An isoleucine in a loop of the energy transducer TonB lies at the heart of this site: its backbone pairs with a strand of the binder while binder side chains gather around it. TonB is the target, and the design is a 94-residue minibinder.

Target sequence: MPINAAGKFNQYWITEKDQQNTILTLKQRNLLQKHSVKVVATYLVDSNGNVYDVKITESNGEGLFAEKVKLSLQRRVYKPAKTNPNRQPVYNRSQAEFAINKK

Starting binder: NEENDDDYDYFYRPLPDGSIVFEEVDKNGNVTEYEQPSVESVIRAVGLSPREARMFREIVEEVREQGDDEFKVVYTEDEIRLLLKIIRELRRRQ

Backbone model:
Amino acid sequence: MPINAAGKFNQYWITEKDQQNTILTLKQRNLLQKHSVKVVATYLVDSNGNVYDVKITESNGEGLFAEKVKLSLQRRVYKPAKTNPNRQPVYNRSQAEFAINKK
Amino acid sequence: NEENDDDYDYFYRPLPDGSIVFEEVDKNGNVTEYEQPSVESVIRAVGLSPREARMFREIVEEVREQGDDEFKVVYTEDEIRLLLKIIRELRRRQ
């Protein structure tokens, strides 16, 4: 029986420092030269910390970034927080932002 | 000549034991992984210059500080090209 984490996700599940990090393709870089990209997704974290039901709810990155974020989230594994001894499944909303630093 | 980049998405994961896994995902969702035992192993295997090596070490160090729910991917042009150079060379050496 999953619940909505609603800003309390860190009370249920925590990230590992070994999470996936993106390497941008040149096509993705070319899009970022035009504007920054924001992608919003929702997903379920089950009792084992695995991610299911990933849905992209907002994107201004066409398919280039939406699929990248979905692939990244689908492969994540979370660890239960100390405040979550019962491994409560939760829905979460996550936001990814991509930009080129012109410094 | 960007067609090869369009066929894949790329990721990497610095692991707690100091190793690094680079991931290449094709259009069908198939994942190929390229693992190196350390940052220094990557530097040696790819043949990074001292400046490239410093940049790569800084990238990995900064990534270890990112949070899960609100992450930003902000790279310079040089960093984008460096990371692509690394995964392409690791793929070629397989």

That isoleucine is target Ile23, and its backbone partner is binder Tyr10 in strand 1. Binder strand 4 pairs with the target around Glu97 and Ala99, while helix 4 rests against target Ile23 to Leu26 and Arg29. All structures and effects described here come from computation, with no experimental test behind them. Each trial makes substitutions in the baseline, meaning the best binder so far, and is compared with it.

Trial 1 makes Asp68→Gln, Glu77→Trp and Ile80→Glu. Loop residue Asp68 forms a salt bridge with target Arg76. In helix 4, Glu77 forms another with target Arg29, and Ile80 lies against target Leu24, Arg29 and Ile100. The combination is predicted to be very damaging. Gln68 finds hydrogen bonds to target Asn10 and Thr15, but both salt bridges disappear. Placing the charged Glu80 beside nonpolar target Leu24 may add to the cost.

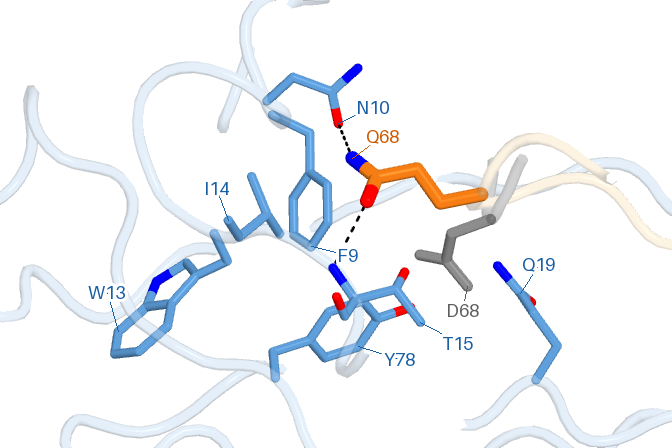
Asp68→Gln near target Asn10, Thr15 and Tyr78, with the old side chain gray, the new one orange and target residues blue. The close-ups each come from a single predicted structure, whose polar contacts are dashed; a bond that most other predictions lack is treated as absent in the text.

Trial 2 combines Asp5→Asn, Tyr10→Asp and Glu77→Asp. Asp5 in helix 1 touches target Thr25, Tyr10 covers target Ile23 and Thr25, and Glu77 pairs with target Arg29. A large predicted loss follows, and the binder cannot be placed reliably on the target. A small carboxylate is plausibly a poor replacement for an aromatic ring against isoleucine, though that substitution is not isolated.

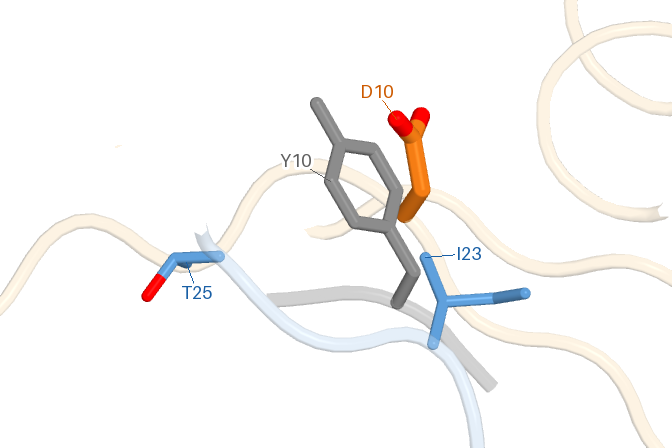
Tyr10→Asp beside target Ile23 and Thr25.

Trial 3 introduces Glu2→Leu, Asp68→Val, Leu84→Phe and Ile87→Val. Glu2 and Ile87 only graze target Leu26 and Ile23, respectively. Asp68 holds target Arg76 and Tyr78, and Leu84 in helix 4 spans target Ile23 to Leu26. The set is predicted to be tolerated, with little net change, and is not carried forward. Phe84 keeps most of the leucine's partners and Val87 meets target Ile23. Val68 has no lasting contact, suggesting that the salt bridge at this position is dispensable.

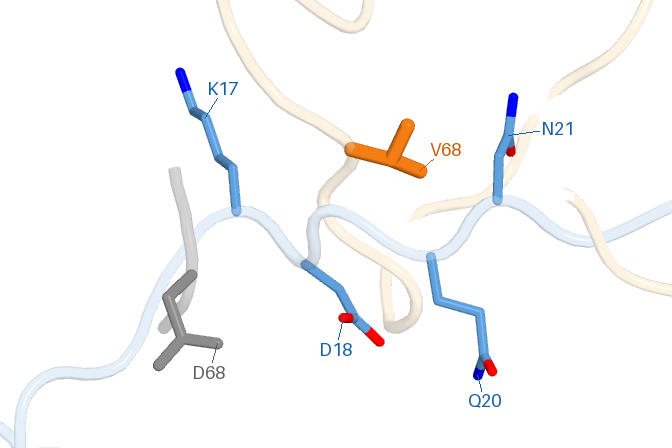
Asp68→Val near target Lys17, Asp18, Gln20 and Asn21, with the old binder laid onto the new pose.

Trial 4 makes Asn4→Asp, Asp9→Ile, Phe71→Met and Arg81→Glu. Asn4 has no stable partner on the target, while Asp9 in strand 1 bonds to target Gln28 and Lys68. Phe71 in strand 4 leans on target Arg76 and Ala96, and Arg81 in helix 4 sits near the likewise positive target Arg29. The modelled interface improves, and this becomes the baseline.

Ile9 lies along target Leu64, Glu67, Lys68 and Leu71, where leucines and the carbon stems of charged side chains offer a nonpolar surface. Met71 keeps the backbone bond to target Glu97 and reaches target Phe98, and Glu81 forms a salt bridge with target Arg29. Better nonpolar packing and relief of charge repulsion may both contribute.

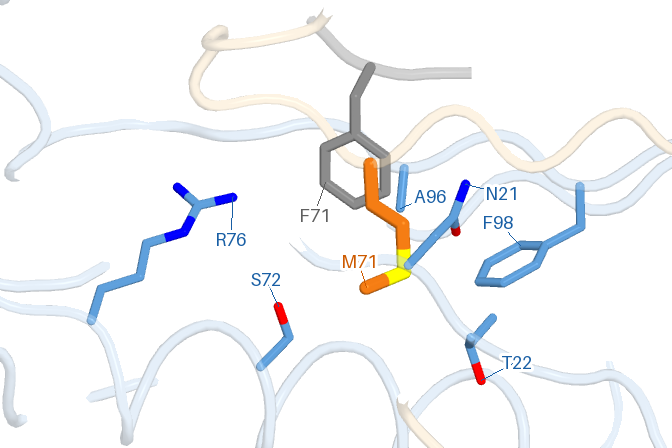
Phe71→Met among target Arg76, Ala96 and Phe98.

Trial 5 brings Tyr12→Phe, Val25→Ile and Asp68→Pro. Tyr12 in strand 1 covers target Asn21, Thr22 and Ile23, and Val25 in strand 2 brushes target Leu71. In this baseline, Asp68 has no persistent target contact. Together the substitutions are predicted to boost binding, and all are carried forward.

Phe12 keeps the tyrosine's contacts, so the hydroxyl appears unnecessary, and Ile25 stays peripheral. Pro68 rests on target Thr15 and Asp18, with a backbone hydrogen bond to target Arg76. Next door, binder Asp69 gains hydrogen bonds to target Tyr43 and Ser94. Proline restricts the backbone and may hold this loop in a useful shape, although its share of the gain is unknown.

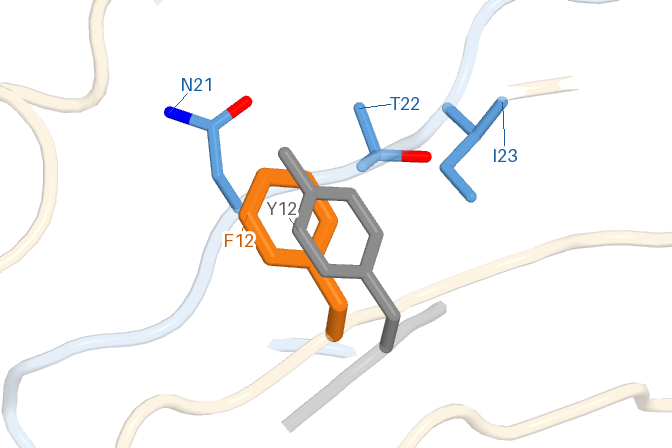
Tyr12→Phe beside target Asn21, Thr22 and Ile23.

Trial 6 combines Glu23→Lys, Val73→Ala, Tyr75→Arg and Ile80→Ala. Binder Glu23 in strand 2 forms a salt bridge with target Arg75. In strand 4, Val73 contacts target Thr22, Leu24 and Phe98, and Tyr75 lies on target Asn21. Ile80 touches target Leu24 and Arg29. The modelled interface deteriorates sharply. Strand pairing survives, but the salt bridge is gone, Arg75 of the binder no longer packs against target Asn21, and Ala80 falls short of target Leu24. Charge reversal and thinner packing are both likely costs.

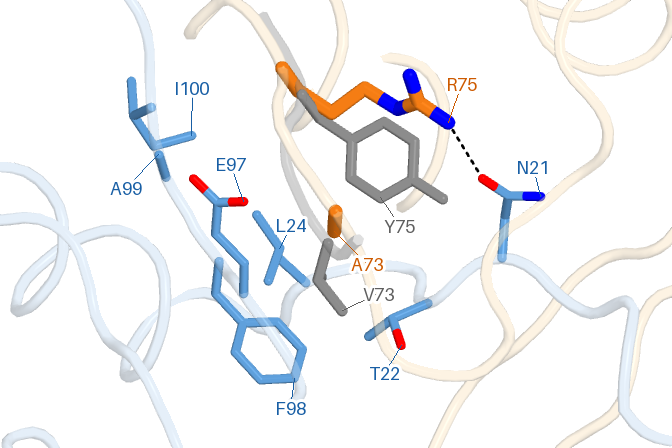
Val73→Ala and Tyr75→Arg with target Asn21, Thr22, Leu24 and Phe98.

Trial 7 makes Gly67→Pro, Lys72→Arg and Leu83→Val. Loop residue Gly67 has no regular target contact, the backbone of Lys72 in strand 4 bonds to target Asn21, and Leu83 in helix 4 meets target Ile23. These are predicted to diminish binding greatly, and no dependable bound arrangement emerges. Proline may forbid a turn that glycine allows, or valine may suit the helix less well, but there are no contacts to settle the question.

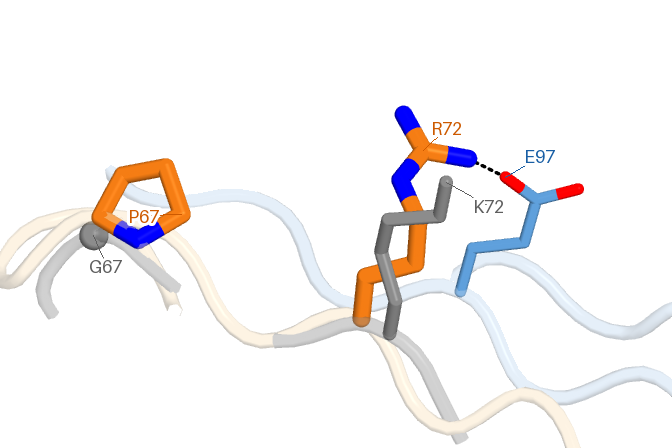
Lys72→Arg and Gly67→Pro, shown with target Glu97.

Trial 8 tests Ile9→Lys, Phe11→Leu and Leu84→Met. Ile9 now touches target Leu71, and Phe11, also in strand 1, sits among target Thr22, Lys68, Leu71 and Ser72. Leu84 contacts target Ile23, Thr25 and Leu26. The result is a heavy predicted loss, with the binder's position left uncertain. Lys9 could be repelled by target Lys68, and leucine may not fill the space occupied by the ring.

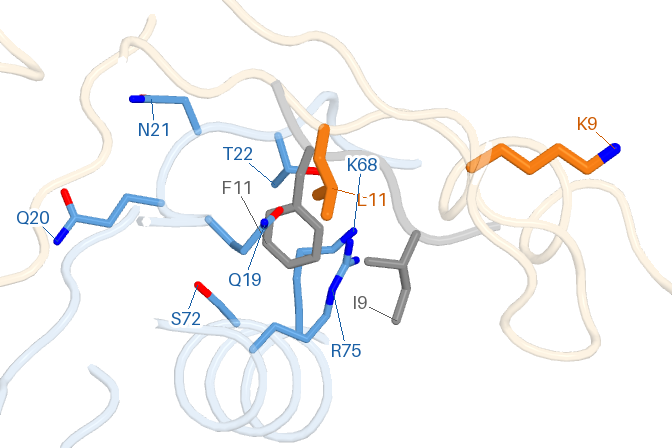
Phe11→Leu and Ile9→Lys near target Thr22, Lys68 and Ser72.

Trial 9 introduces Asp6→Arg, Arg64→His and Gln66→Asn. Asp6 in helix 1 hydrogen-bonds to target Thr25 and touches target Lys27. Arg64 in helix 3 skims target Gln19, and loop residue Gln66 bonds to target Gln20 and Asn21. This set is predicted to be strongly damaging. Arg6 and Asn66 make only glancing contact, and His64 makes none that lasts. Asparagine may be too short for the glutamine's bonds, and arginine is probably unwelcome near target Lys27.

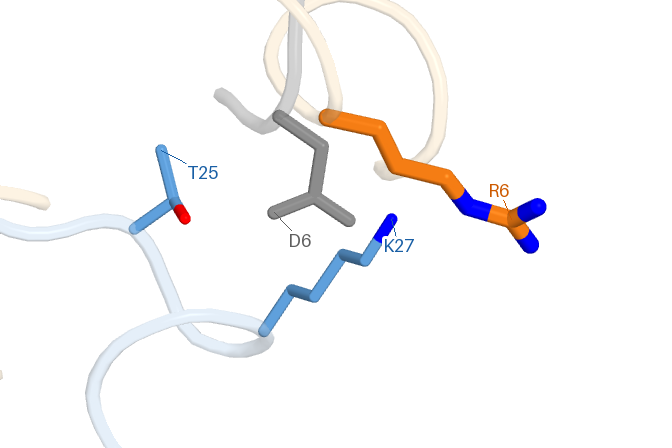
Asp6→Arg with target Thr25 and Lys27.

Trial 10 makes Ile9→Leu, Arg64→Gly and Pro68→Ala. Ile9 rests on target Leu71, Arg64 is just within reach of target Gln19, and Pro68 meets target Thr15 and Asp18. Predicted binding falls steeply. Leu9 shifts to target Glu67 and Lys68, while Ala68 keeps the backbone bond to target Arg76 but loses the proline's packing. Glycine in the helix and alanine in the loop may also make this region more flexible.

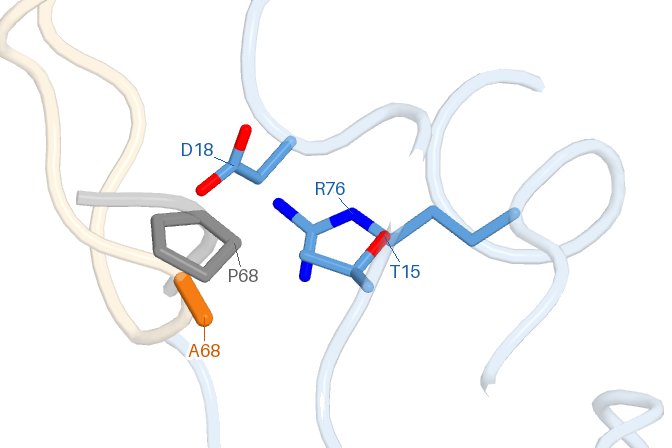
Pro68→Ala beside target Thr15, Asp18 and Arg76.

Trial 11 combines Asp6→Val, Val74→Leu and Glu77→Asp. Asp6 bonds to target Thr25, Val74 in strand 4 lies over target Glu97, Ala99 and Asn101, and Glu77 engages target Arg29, Gln33 and Ile100. The modelled interface deteriorates markedly. Val6 disengages, Leu74 loses target Glu97, and Asp77 retains only the hydrogen bond to target Gln33. Aspartate has the same charge as glutamate but seems to lack the reach for the salt bridge.

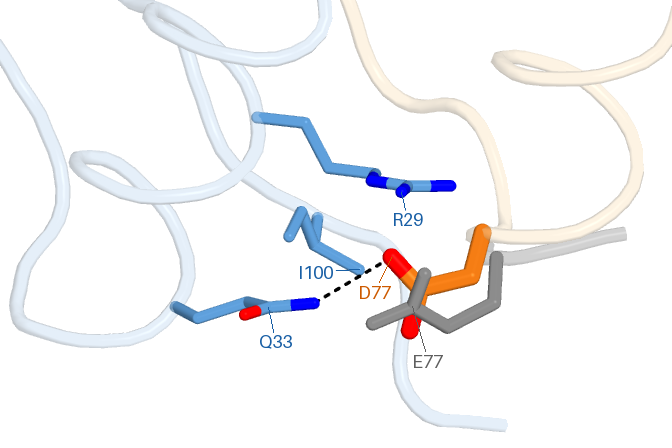
Glu77→Asp with target Arg29, Gln33 and Ile100.

Trial 12 brings Tyr10→Asp, Asp69→Ala, Lys72→His and Leu83→Trp. Tyr10 and Leu83 both touch target Ile23, and the Lys72 backbone bonds to target Asn21. Asp69 hydrogen-bonds to target Tyr43, Asn92 and Ser94 and pairs with target Arg76. The predicted loss is large, and the complex has no trustworthy geometry. Alanine cannot reproduce the carboxylate's polar network, which may compound disrupted packing around target Ile23.

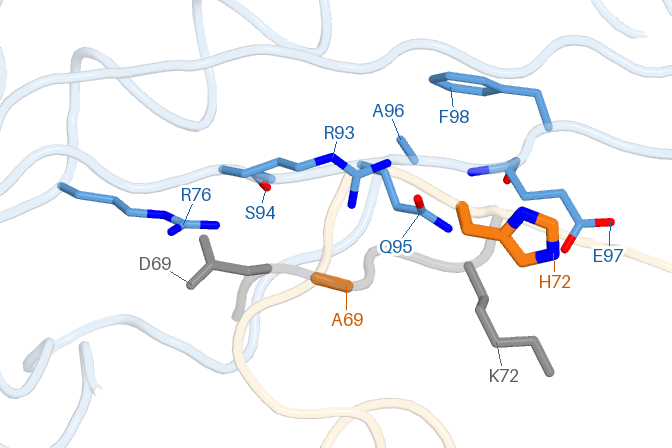
Asp69→Ala and Lys72→His near target Arg76, Ser94 and Glu97, with the variant laid onto the earlier design's pose.

Trial 13 makes Ile9→Asn, Val74→Met and Leu83→Val. Ile9 contacts target Leu71, Val74 covers target Glu97, Ala99 and Asn101, and Leu83 meets target Ile23. The substitutions are predicted to diminish binding substantially. Asn9 gains hydrogen bonds to target Gln28 and Lys68, and Val83 still reaches target Ile23, but Met74 keeps only target Ala99. Binder Pro68 and Asp69 also lose contacts. The new polar bonds apparently do not repay these losses.

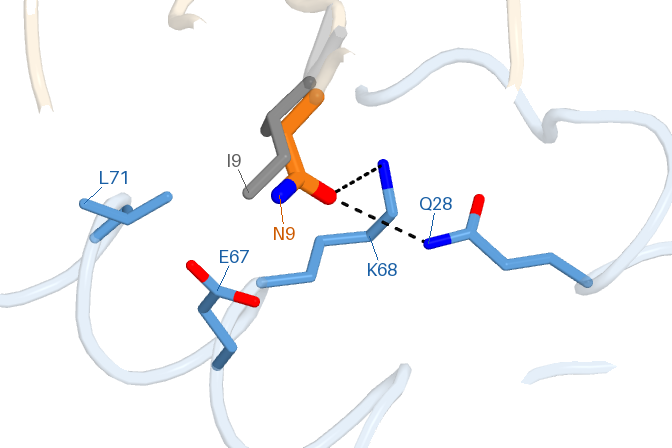
Ile9→Asn among target Gln28, Lys68 and Leu71.

Trial 14 tests Ile9→Val, Tyr10→Glu and Gln66→Thr. Ile9 lies against target Leu71, Tyr10 covers target Ile23 and Thr25, and Gln66 bonds to target Gln20 and Asn21. The combination is predicted to be severely damaging and yields no convincing placement. As in trials 2 and 12, an acid replaces the ring at binder position 10. That makes it a likely cause, though other substitutions accompany it each time.

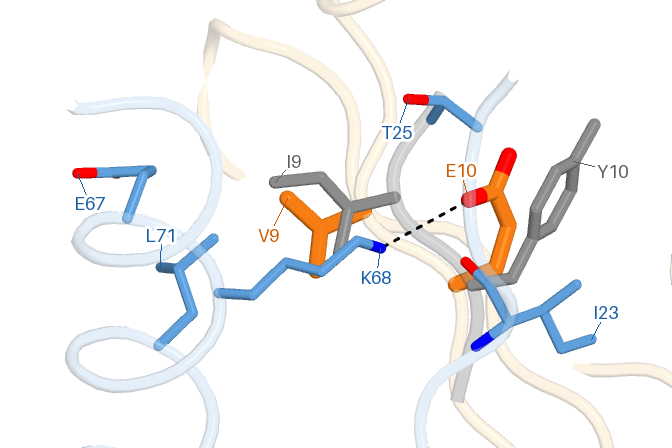
Tyr10→Glu and Ile9→Val near target Ile23, Thr25 and Leu71.

Trial 15 introduces Phe22→Leu, Lys72→Met and Glu81→Met. Phe22 in strand 2 lightly touches target Ile23, the Lys72 backbone bonds to target Asn21, and Glu81 now only grazes target Arg29. There is a large predicted loss. Leu22 remains marginal, Met72 adds packing on target Glu97, and Met81 meets target Leu26, while binder Phe12, Pro68 and Asp69 shed contacts. These modest shifts do not clearly explain so large an effect.

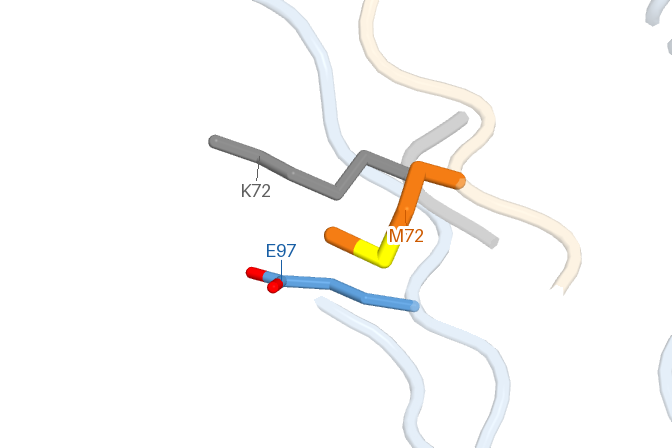
Lys72→Met beside target Glu97.

Trial 16 combines Phe11→Met, Arg13→Asp and Gln66→Arg. Phe11 sits between target Thr22 and the helix bearing target Leu71. Arg13 in strand 1 touches target Gln20 near target Arg75, and Gln66 bonds to target Gln20 and Asn21. The modelled interface deteriorates badly. Asp13 meets target Gln19, but Met11 makes only faint contacts and Arg66 loses the hydrogen bonds. Any relief of charge repulsion seems to be outweighed.

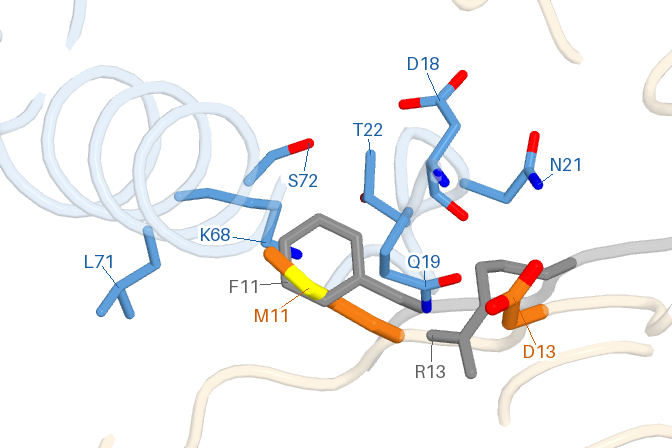
Phe11→Met and Arg13→Asp with target Gln19, Thr22, Lys68 and Leu71.

The best design overall is that of trial 5, which is predicted to be far better than the start. It carries Asn4→Asp, Asp9→Ile, Tyr12→Phe, Val25→Ile, Asp68→Pro, Phe71→Met and Arg81→Glu.

Final binder: NEEDDDDYIYFFRPLPDGSIVFEEIDKNGNVTEYEQPSVESVIRAVGLSPREARMFREIVEEVREQGPDEMKVVYTEDEIELLLKIIRELRRRQ

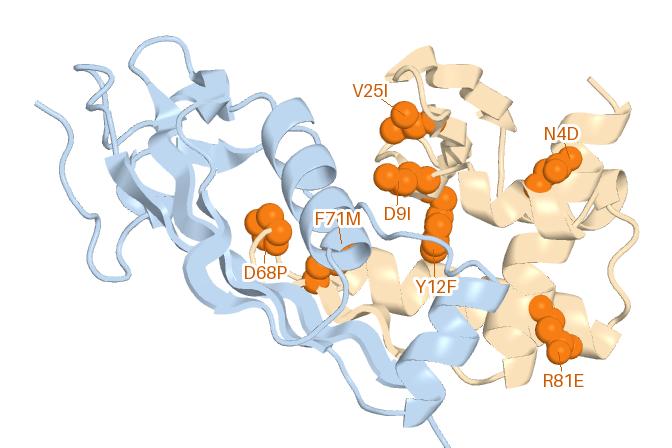
The whole final complex, with the target pale blue, the binder pale orange and side chains that differ from the start as orange spheres.

The predictions favor a binder that pairs strand 1 with target Asn21 and Ile23, pairs strand 4 with target Gln95 to Asn101, and surrounds those backbone bonds with nonpolar packing. Because substitutions come in groups, individual preferences are inferences. On the binder, they point to isoleucine at 9, aromatic rings at 10 to 12 and 75, valines at 73 and 74, and sizeable nonpolar residues at 80, 83 and 84 against the target's Ile23 loop.

Among polar contacts, the predictions favor binder Asp6 by target Thr25, binder Gln66 by target Gln20 and Asn21, and binder Asp69, preceded by proline, by target Tyr43, Asn92 and Ser94. Glutamates suit binder position 23, facing target Arg75, and positions 77 and 81, facing target Arg29. The predictions disfavor acids at binder positions 10 and 80, positive charges beside the target's lysines and arginines, and shorter side chains at binder positions 66 and 77, even when their chemistry is preserved.